A tyrosine at the end of a β-strand is the most distinctive residue of this site, a broad aromatic ring on a surface assembled from strand, helix and loop. It belongs to the target, a pyruvate/ketoisovalerate oxidoreductase catalytic domain protein from Desulfurococcaceae.

Target sequence: MKVEILIIGRGGQGVLLLGRLLGLAASKYAGLYAVATETYAAETRGGESRADVVIGGSMSDIDYVKVQSPDIAVFMYPFNIEKYRQLLKPESRVFIDEEYVKPDFFKGFKLYSQRYSGLAESTVGSSRVANMVIAGHIARATGILSLEDLKKTVIDLTPERWHQANIKALELGFSLPV

The starting design is a minibinder of 71 residues: DEEMEKFLFKELKPLKKEYGYDIIELKLEKFKKGIFTIVRMKGLFKPDEGLEELEKETIEINIKFEKKFLN

This is the structural model for those sequences.
């Protein structure tokens, strides 16, 4: 079993934290093997950020540190989305933040389109937890990880002052349409 | 697990020279039944080659080291 998750966004959107959340939840709480490769622009704030999460049922299932053929793709911002679209396969599940990414670009794919940033702001109180809304929605849509394991992982990875907001964001995402 | 980290570092180090990326974190954490590896790369992006540089065959790091280290 192997699951490849590609996450694209801009600095400040929690792209790298989302990658770490998924990888740590898979490894620490689900007993799987995970590699998270985190890549970001050196020269400017707010530039492109990328997280590659490869999850395997065994070490041998993980044959590369980067995503080659996404099973799950998340676009929080439209950096190079034409190029990244070319990596997708018919089975790819695509999650987009509709605040920044137009749904029509991924016409024909299994598309999960929500105003994640807007929902995070209006329902949880901060658009900064949009990444957690997305994580919850991924869990609901795909079942690759449980909501419970994601909540435990939030406690491990984030400052105490953000735990309640992040958990509420996970629950919000888990409640969204699939 | 130190052997696995050494292998990853060896395979990833040339990327800095060819594409201008620094490997600024290579971290592995072993749990009772799982393993989590983090590879952090910081680099310069060319205008028309964004993160694409990391996907080219010259950065194609074959993580088949798991096959080398599995029983």
């Amino acid at each position: 079993m192997k699951v490849e998750i590609l996450i694209i966004g801009r600095g400040g959107q929690g792209v790298l934290l989302l990658g770490r959340l998924l990888g740590l939840a898979a490894s620490k709480y689900a007993g799987l093997y995970a590699v998270a490769t985190e890549t970001y622009a050196a020269e400017t704030r707010g530039g492109e950020s990328r997280a590659d999460v490869v999850i395997g049922g065994s070490m041998s299932d993980i044959d590369y540190v980067k995503v080659q053929s996404p099973d799950i793709a998340v676009f929080m911002y439209p950096f190079n989305i034409e190029k990244y679209r070319q990596l997708l396969k018919p089975e790819s599940r695509v999650f987009i933040d509709e605040e920044y990414v137009k749904p029509d670009f991924f016409k024909g794919f299994k598309l999960y389109s929500q105003r994640y940033s807007g929902l995070a702001e209006s329902t949880v109180g901060s658009s900064r937890v949009a990444n957690m809304v997305i994580a919850g929605h991924i869990a609901r849509a795909t079942g690759i990880l449980s909501l419970e394991d994601l909540k435990k992982t939030v406690i491990d990875l984030t400052p105490e002052r953000w735990h309640q907001a992040n958990i509420k964001a996970l629950e919000l995402g888990f409640s969204l349409p699939v | 697990d130190e052997e696995m980290e050494k292998f990853l570092f060896k395979e990833l180090k040339p990327l800095k020279k060819e594409y201008g990326y620094d490997i600024i974190e290579l971290k592995l954490e072993k749990f009772k039944k799982g393993i989590f590896t983090i590879v952090r790369m910081k680099g310069l992006f060319k205008p028309d080659e964004g993160l694409e540089e990391l996907e080219k065959e010259t950065i194609e790091i074959n993580i088949k080291f798991e096959k080398k280290f599995l029983n």

All structures here are computed, and every effect on binding is a judgement drawn from a modelled interface, with nothing measured. Each step makes one replacement in the reference, meaning the best design so far, and is compared with it.

## Step 1: F36->G

The replacement F36->G, in the binder's second strand, is predicted to destabilize the complex. Neither the starting design nor this variant can be placed reliably on the target, so no particular contact can be blamed. Glycine removes a large hydrophobic side chain and is a poor strand former, and either change could account for the loss.

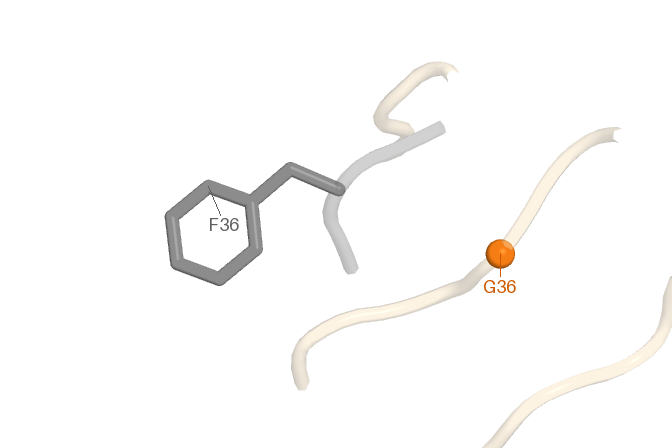
F36->G with the old binder laid onto the new pose, the old side chain gray and the new one orange; target residues, blue in close-ups, are here too distant to be drawn. The close-ups each come from a single predicted structure, whose polar contacts are dashed; the text counts only contacts that most of the models share.

## Step 2: R40->F

Further along the same binder strand, R40->F also gives a complex predicted to be less stable. A flexible, positively charged side chain becomes a rigid ring that cannot form a salt bridge. That may be the cost, but the docking is uncertain both before and after.

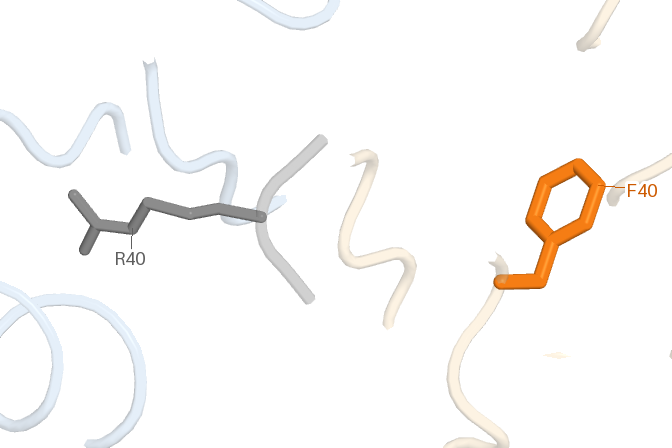
R40->F with the old binder superimposed on the new pose and no target residue near enough to draw.

## Step 3: E66->F

Predicted stability is essentially unchanged by E66->F in the binder's second helix, and the replacement is not kept. Exchanging an acid for an aromatic ring is a big chemical change, but with no settled binding mode for either version, the tie says little about what this position needs.

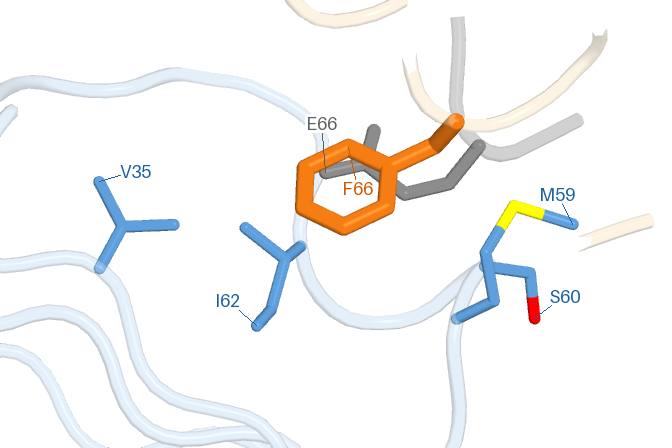
E66->F with target residues V35, M59, S60 and I62.

## Step 4: F45->D

In the binder loop after the second strand, F45->D makes no appreciable difference to the predicted complex. This is the opposite kind of exchange, a hydrophobic ring for a short acid. The binder's placement remains unresolved, and the starting design stays as the reference.

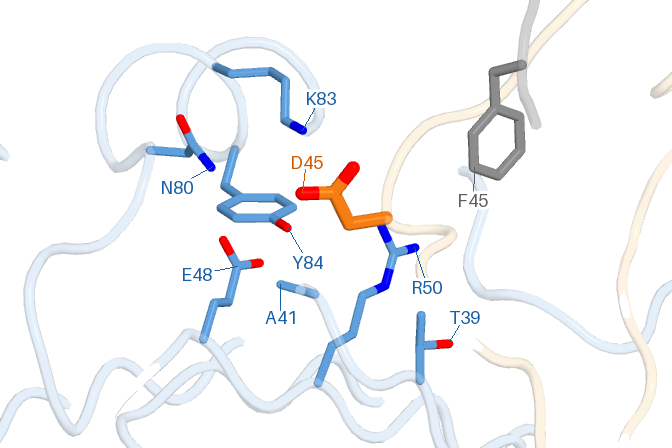
F45->D with the old binder laid onto the new pose, among target residues including T39, A41, K83 and Y84.

## Step 5: F31->A

Trimming a binder loop residue with F31->A is predicted to destabilize the complex. Alanine leaves only a methyl group where the phenylalanine offered a broad nonpolar face. Lost hydrophobic burial is a reasonable guess, though there is no dependable geometry to check it against.

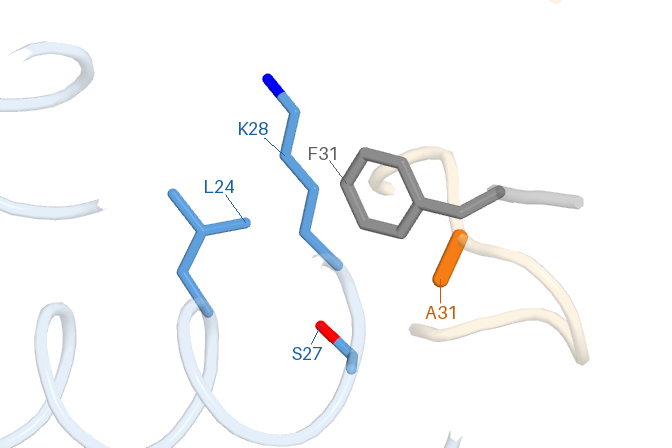
F31->A beside target residues L24, S27 and K28.

## Step 6: L8->F

With L8->F, in the binder's first helix, computed stability falls. Both residues are hydrophobic, but phenylalanine is bulkier and flatter, and it may fit less well within the binder's own fold. The interface is too poorly defined to offer an explanation.

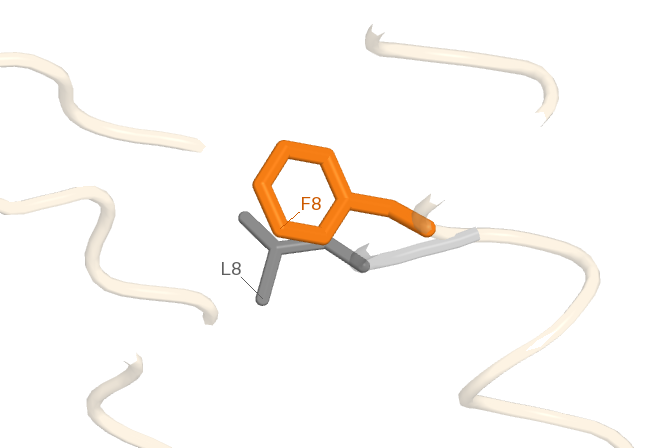
L8->F with the old binder overlaid on the new pose; no target residue lies close enough to be shown.

## Step 7: F31->R

Back in the binder loop, F31->R is predicted to destabilize the complex, again without a trustworthy docking. Arginine is large but charged, and alanine is nonpolar but small. Since both rank below phenylalanine, the position may need size and hydrophobicity together.

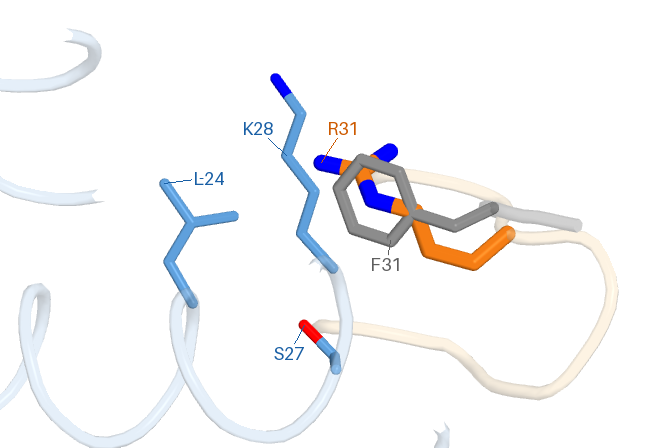
F31->R with target residues L24, S27 and K28.

## Step 8: G43->E

At the end of the binder's second strand, G43->E is predicted to stabilize the complex greatly, and this variant becomes the reference. The binder now takes up a well-defined position, in which its E43 forms a backbone-to-backbone hydrogen bond with target Y40, the tyrosine at the end of the target strand.

That bond does not use the glutamate's carboxylate, and glycine has the same main-chain groups to offer. The likely gain is therefore conformational. Glycine samples many backbone angles, whereas a residue with a side chain is more readily held in the extended form needed to pair with another strand. Whether it has to be glutamate is untested.

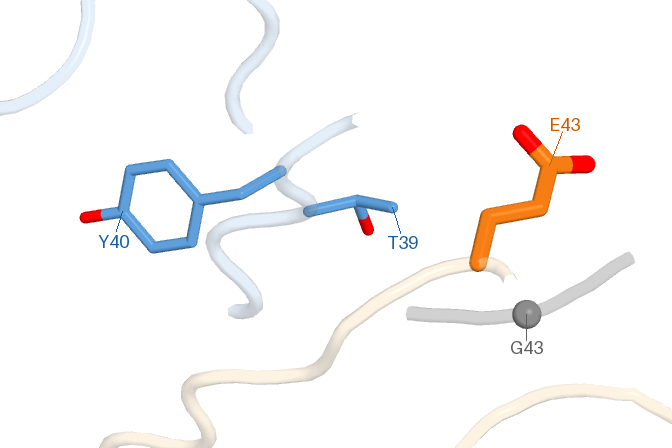
G43->E with the old binder laid onto the new pose, next to target residues T39 and Y40.

## Step 9: F31->Q

Made in the reference that now carries E43, F31->Q lowers the predicted stability of the complex. The binder's F31 rests against L24, S27 and K28 on a target helix. Glutamine stays in touch with S27 and K28 but loses L24.

A polar amide is a poor partner for leucine, so the ring probably earns its place by covering that nonpolar patch. The same reading would fit the earlier results for alanine and arginine.

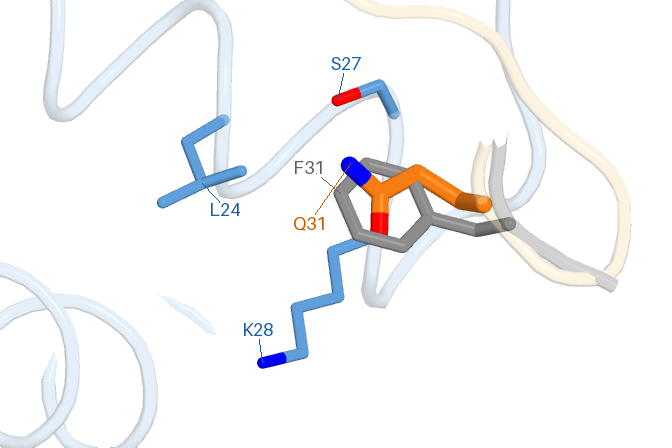
F31->Q against target residues L24, S27 and K28.

## Step 10: I35->H

A large destabilization is predicted for I35->H, near the start of the binder's second strand. Locally, little seems to change: histidine keeps the isoleucine's main-chain hydrogen bonds to target L32 and A34, and still lies against target Y33. Elsewhere, binder E66 loses its packing with target S60, and binder K46 moves away from the similarly charged target K83, which by itself should do no harm.

These contacts do not account well for so large an effect. Isoleucine is β-branched and hydrophobic, and it may support the strand and its seating in a way that the more polar histidine cannot.

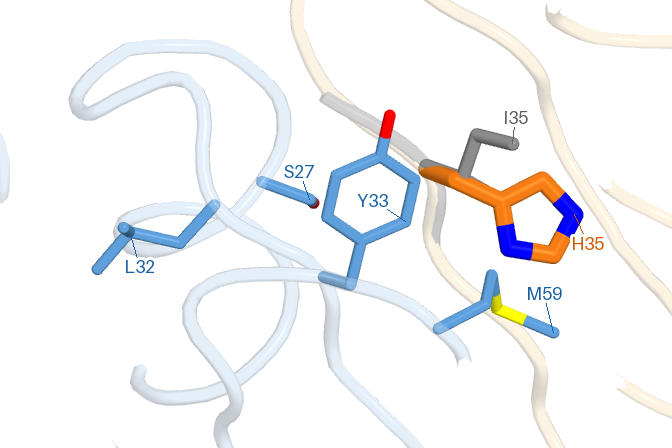
I35->H with target residues S27, L32, Y33 and M59.

## Step 11: L70->F

Near the end of the binder's second helix, L70->F is predicted to destabilize the complex. Leucine sits snugly against target Y33, whereas phenylalanine only grazes it. Two aromatic rings can pair well when the geometry allows, but here the larger, stiffer side chain apparently cannot adopt the leucine's fit.

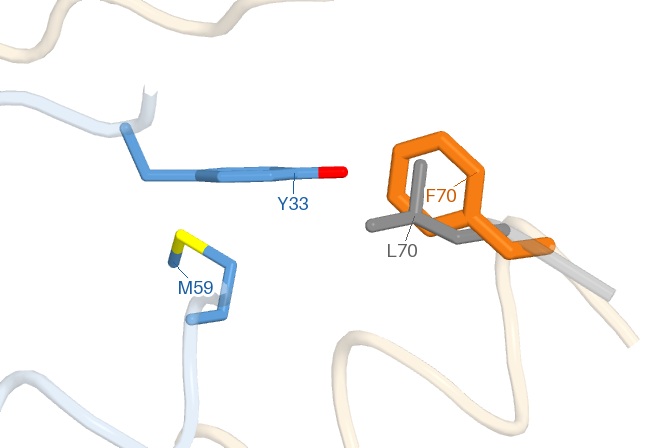
L70->F near target residues Y33 and M59.

## Step 12: I63->F

The modelled complex is about as stable with I63->F, in the same binder helix, as without it, so the reference stands. Either side chain makes only glancing contact with target S60, which suggests a position where extra bulk buys little. Binder R40 also comes away from target Y40, with no evident net cost.

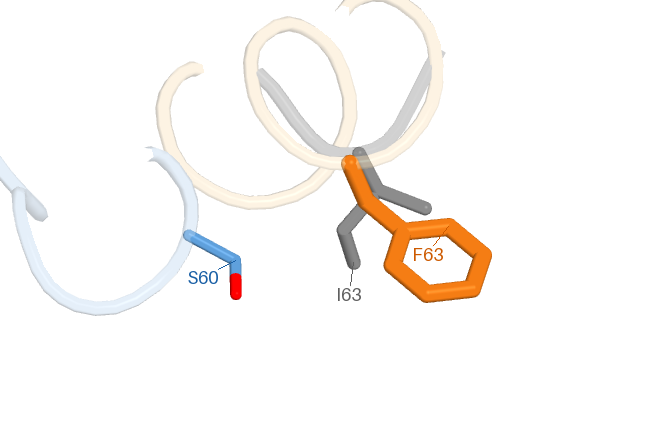
I63->F beside target residue S60.

## Step 13: E55->K

Reversing a charge on the binder's second helix with E55->K is predicted to stabilize the complex, and the replacement is carried forward. The glutamate lies against target Q68 and hydrogen-bonds to it, but it also sits close to the negative charge of target D63. Lysine keeps a hydrogen bond to Q68 and leans on target Y64.

Relief of the repulsion is the simplest inference, as no salt bridge to D63 appears in this model. The binder's strand adjusts too: its M41 gains contact with target V65 and gives up target T39, while its V39 leaves target T37.

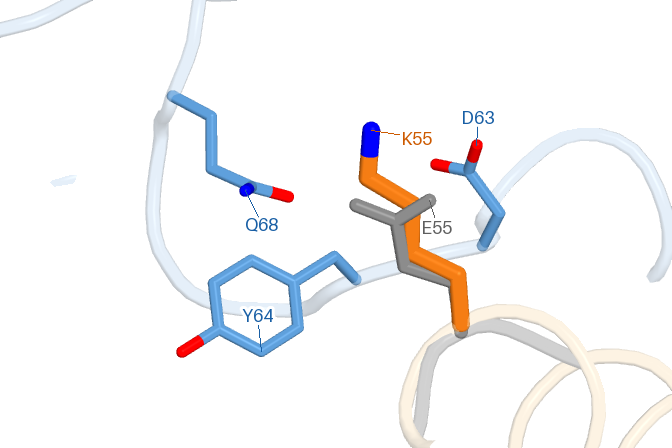
E55->K with target residues D63, Y64 and Q68.

## Step 14: E66->L

The complex is predicted to be strongly destabilized by E66->L, further along that helix. The binder's glutamate hydrogen-bonds to the backbone of target M59 and S60 while resting against M59. Leucine preserves the nonpolar contact, but its side chain cannot accept hydrogen bonds. Farther off, binder Y21 loses its contact with target T39 and its hydrogen bond to target K66, and binder M41 leaves target V65, although binder V39 regains target T37.

The carboxylate probably pins this end of the helix to the target. Phenylalanine cannot make those bonds either, yet it is neutral in step 3, perhaps because that design has no settled interface to lose.

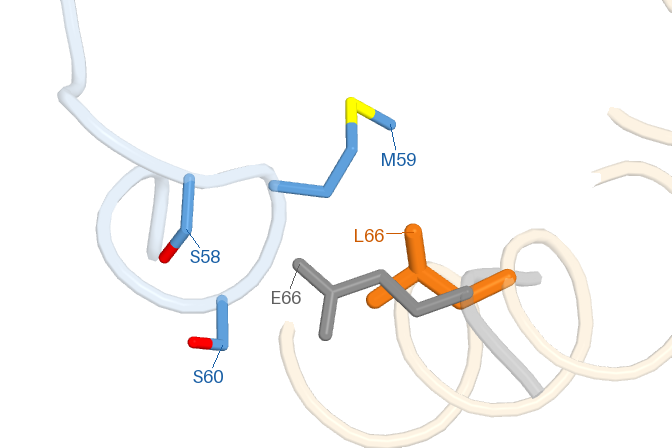
E66->L alongside target residues S58, M59 and S60.

## Step 15: Y21->W

In the binder's first strand, Y21->W is predicted to leave the complex less stable. Tyrosine lies against target T39 and K66 and hydrogen-bonds to K66. Tryptophan gives up these interactions and touches target V65, which binder M41 no longer reaches. The tyrosine's smaller ring and its hydroxyl seem better matched to this spot.

There are gains elsewhere: binder K55 forms a salt bridge with target D63 and lies against target Q68, and binder V39 meets target T37. Even with an attractive new ion pair, the variant ranks lower overall.

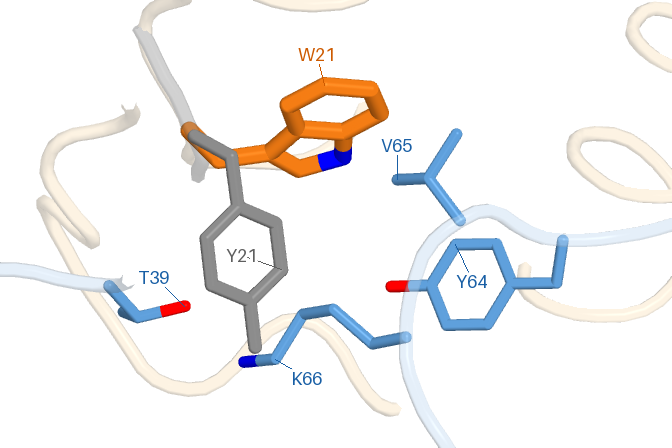
Y21->W among target residues T39, Y64, V65 and K66.

## Step 16: K16->Q

Removing a charge from the binder's first helix with K16->Q is predicted to stabilize the complex, and the variant becomes the reference. Both side chains merely brush target Y64 and V65, so the local contacts do not explain the gain.

The changes elsewhere are mixed. Binder V39 and M41 recover their contacts with target T37 and T39, respectively. Against that, M41 leaves target V65, binder Y21 loses its hydrogen bond to target K66, and binder R40 approaches the like charge of target R20. A small reseating of the paired strands may be responsible.

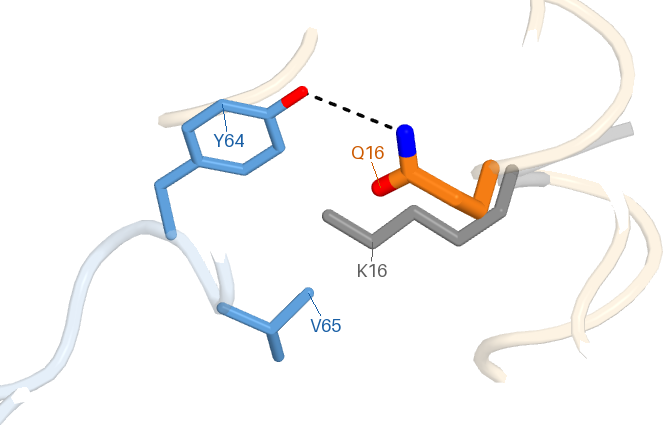
K16->Q near target residues Y64 and V65.

## The final design

The best design of the series carries G43->E, E55->K and K16->Q. It has a confidently modelled interface and is predicted to form a far more stable complex than the starting design.

Final sequence: DEEMEKFLFKELKPLQKEYGYDIIELKLEKFKKGIFTIVRMKELFKPDEGLEELKKETIEINIKFEKKFLN

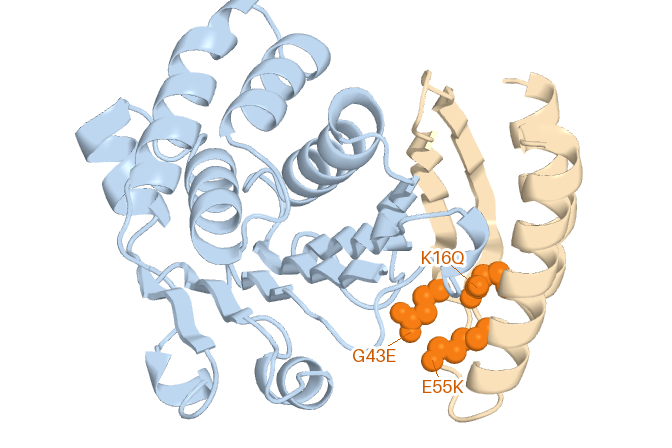
The whole final complex, with the target pale blue, the binder pale orange and the side chains that differ from the start as orange spheres.

## What this target wants from a binder

The predictions favor a binder that extends the target's β-sheet. Binder I35, T37, V39, M41 and E43 pair through their backbones with the target stretch from L32 to Y40. This strand does better with β-branched isoleucine than with histidine at position 35, and without glycine at 36 or 43.

Beside the strand, the models favor hydrophobic side chains of the right shape. Binder F31 and F36 cover the target helix around L24, binder L70 fits against target Y33, and binder Y21 lies on target T39 and K66. Small, polar or charged residues at 31 are disfavored, as are the larger phenylalanine at 70 and tryptophan at 21. Binder R40, which forms a salt bridge with target E38 in the final model, is preferred to phenylalanine.

Along the binder's second helix, which follows the target from M59 to Q68, the predictions favor polar complementarity. That means a hydrogen-bond acceptor such as glutamate at 66 for the backbone of target M59 and S60, and lysine in place of an acid at 55, next to target D63.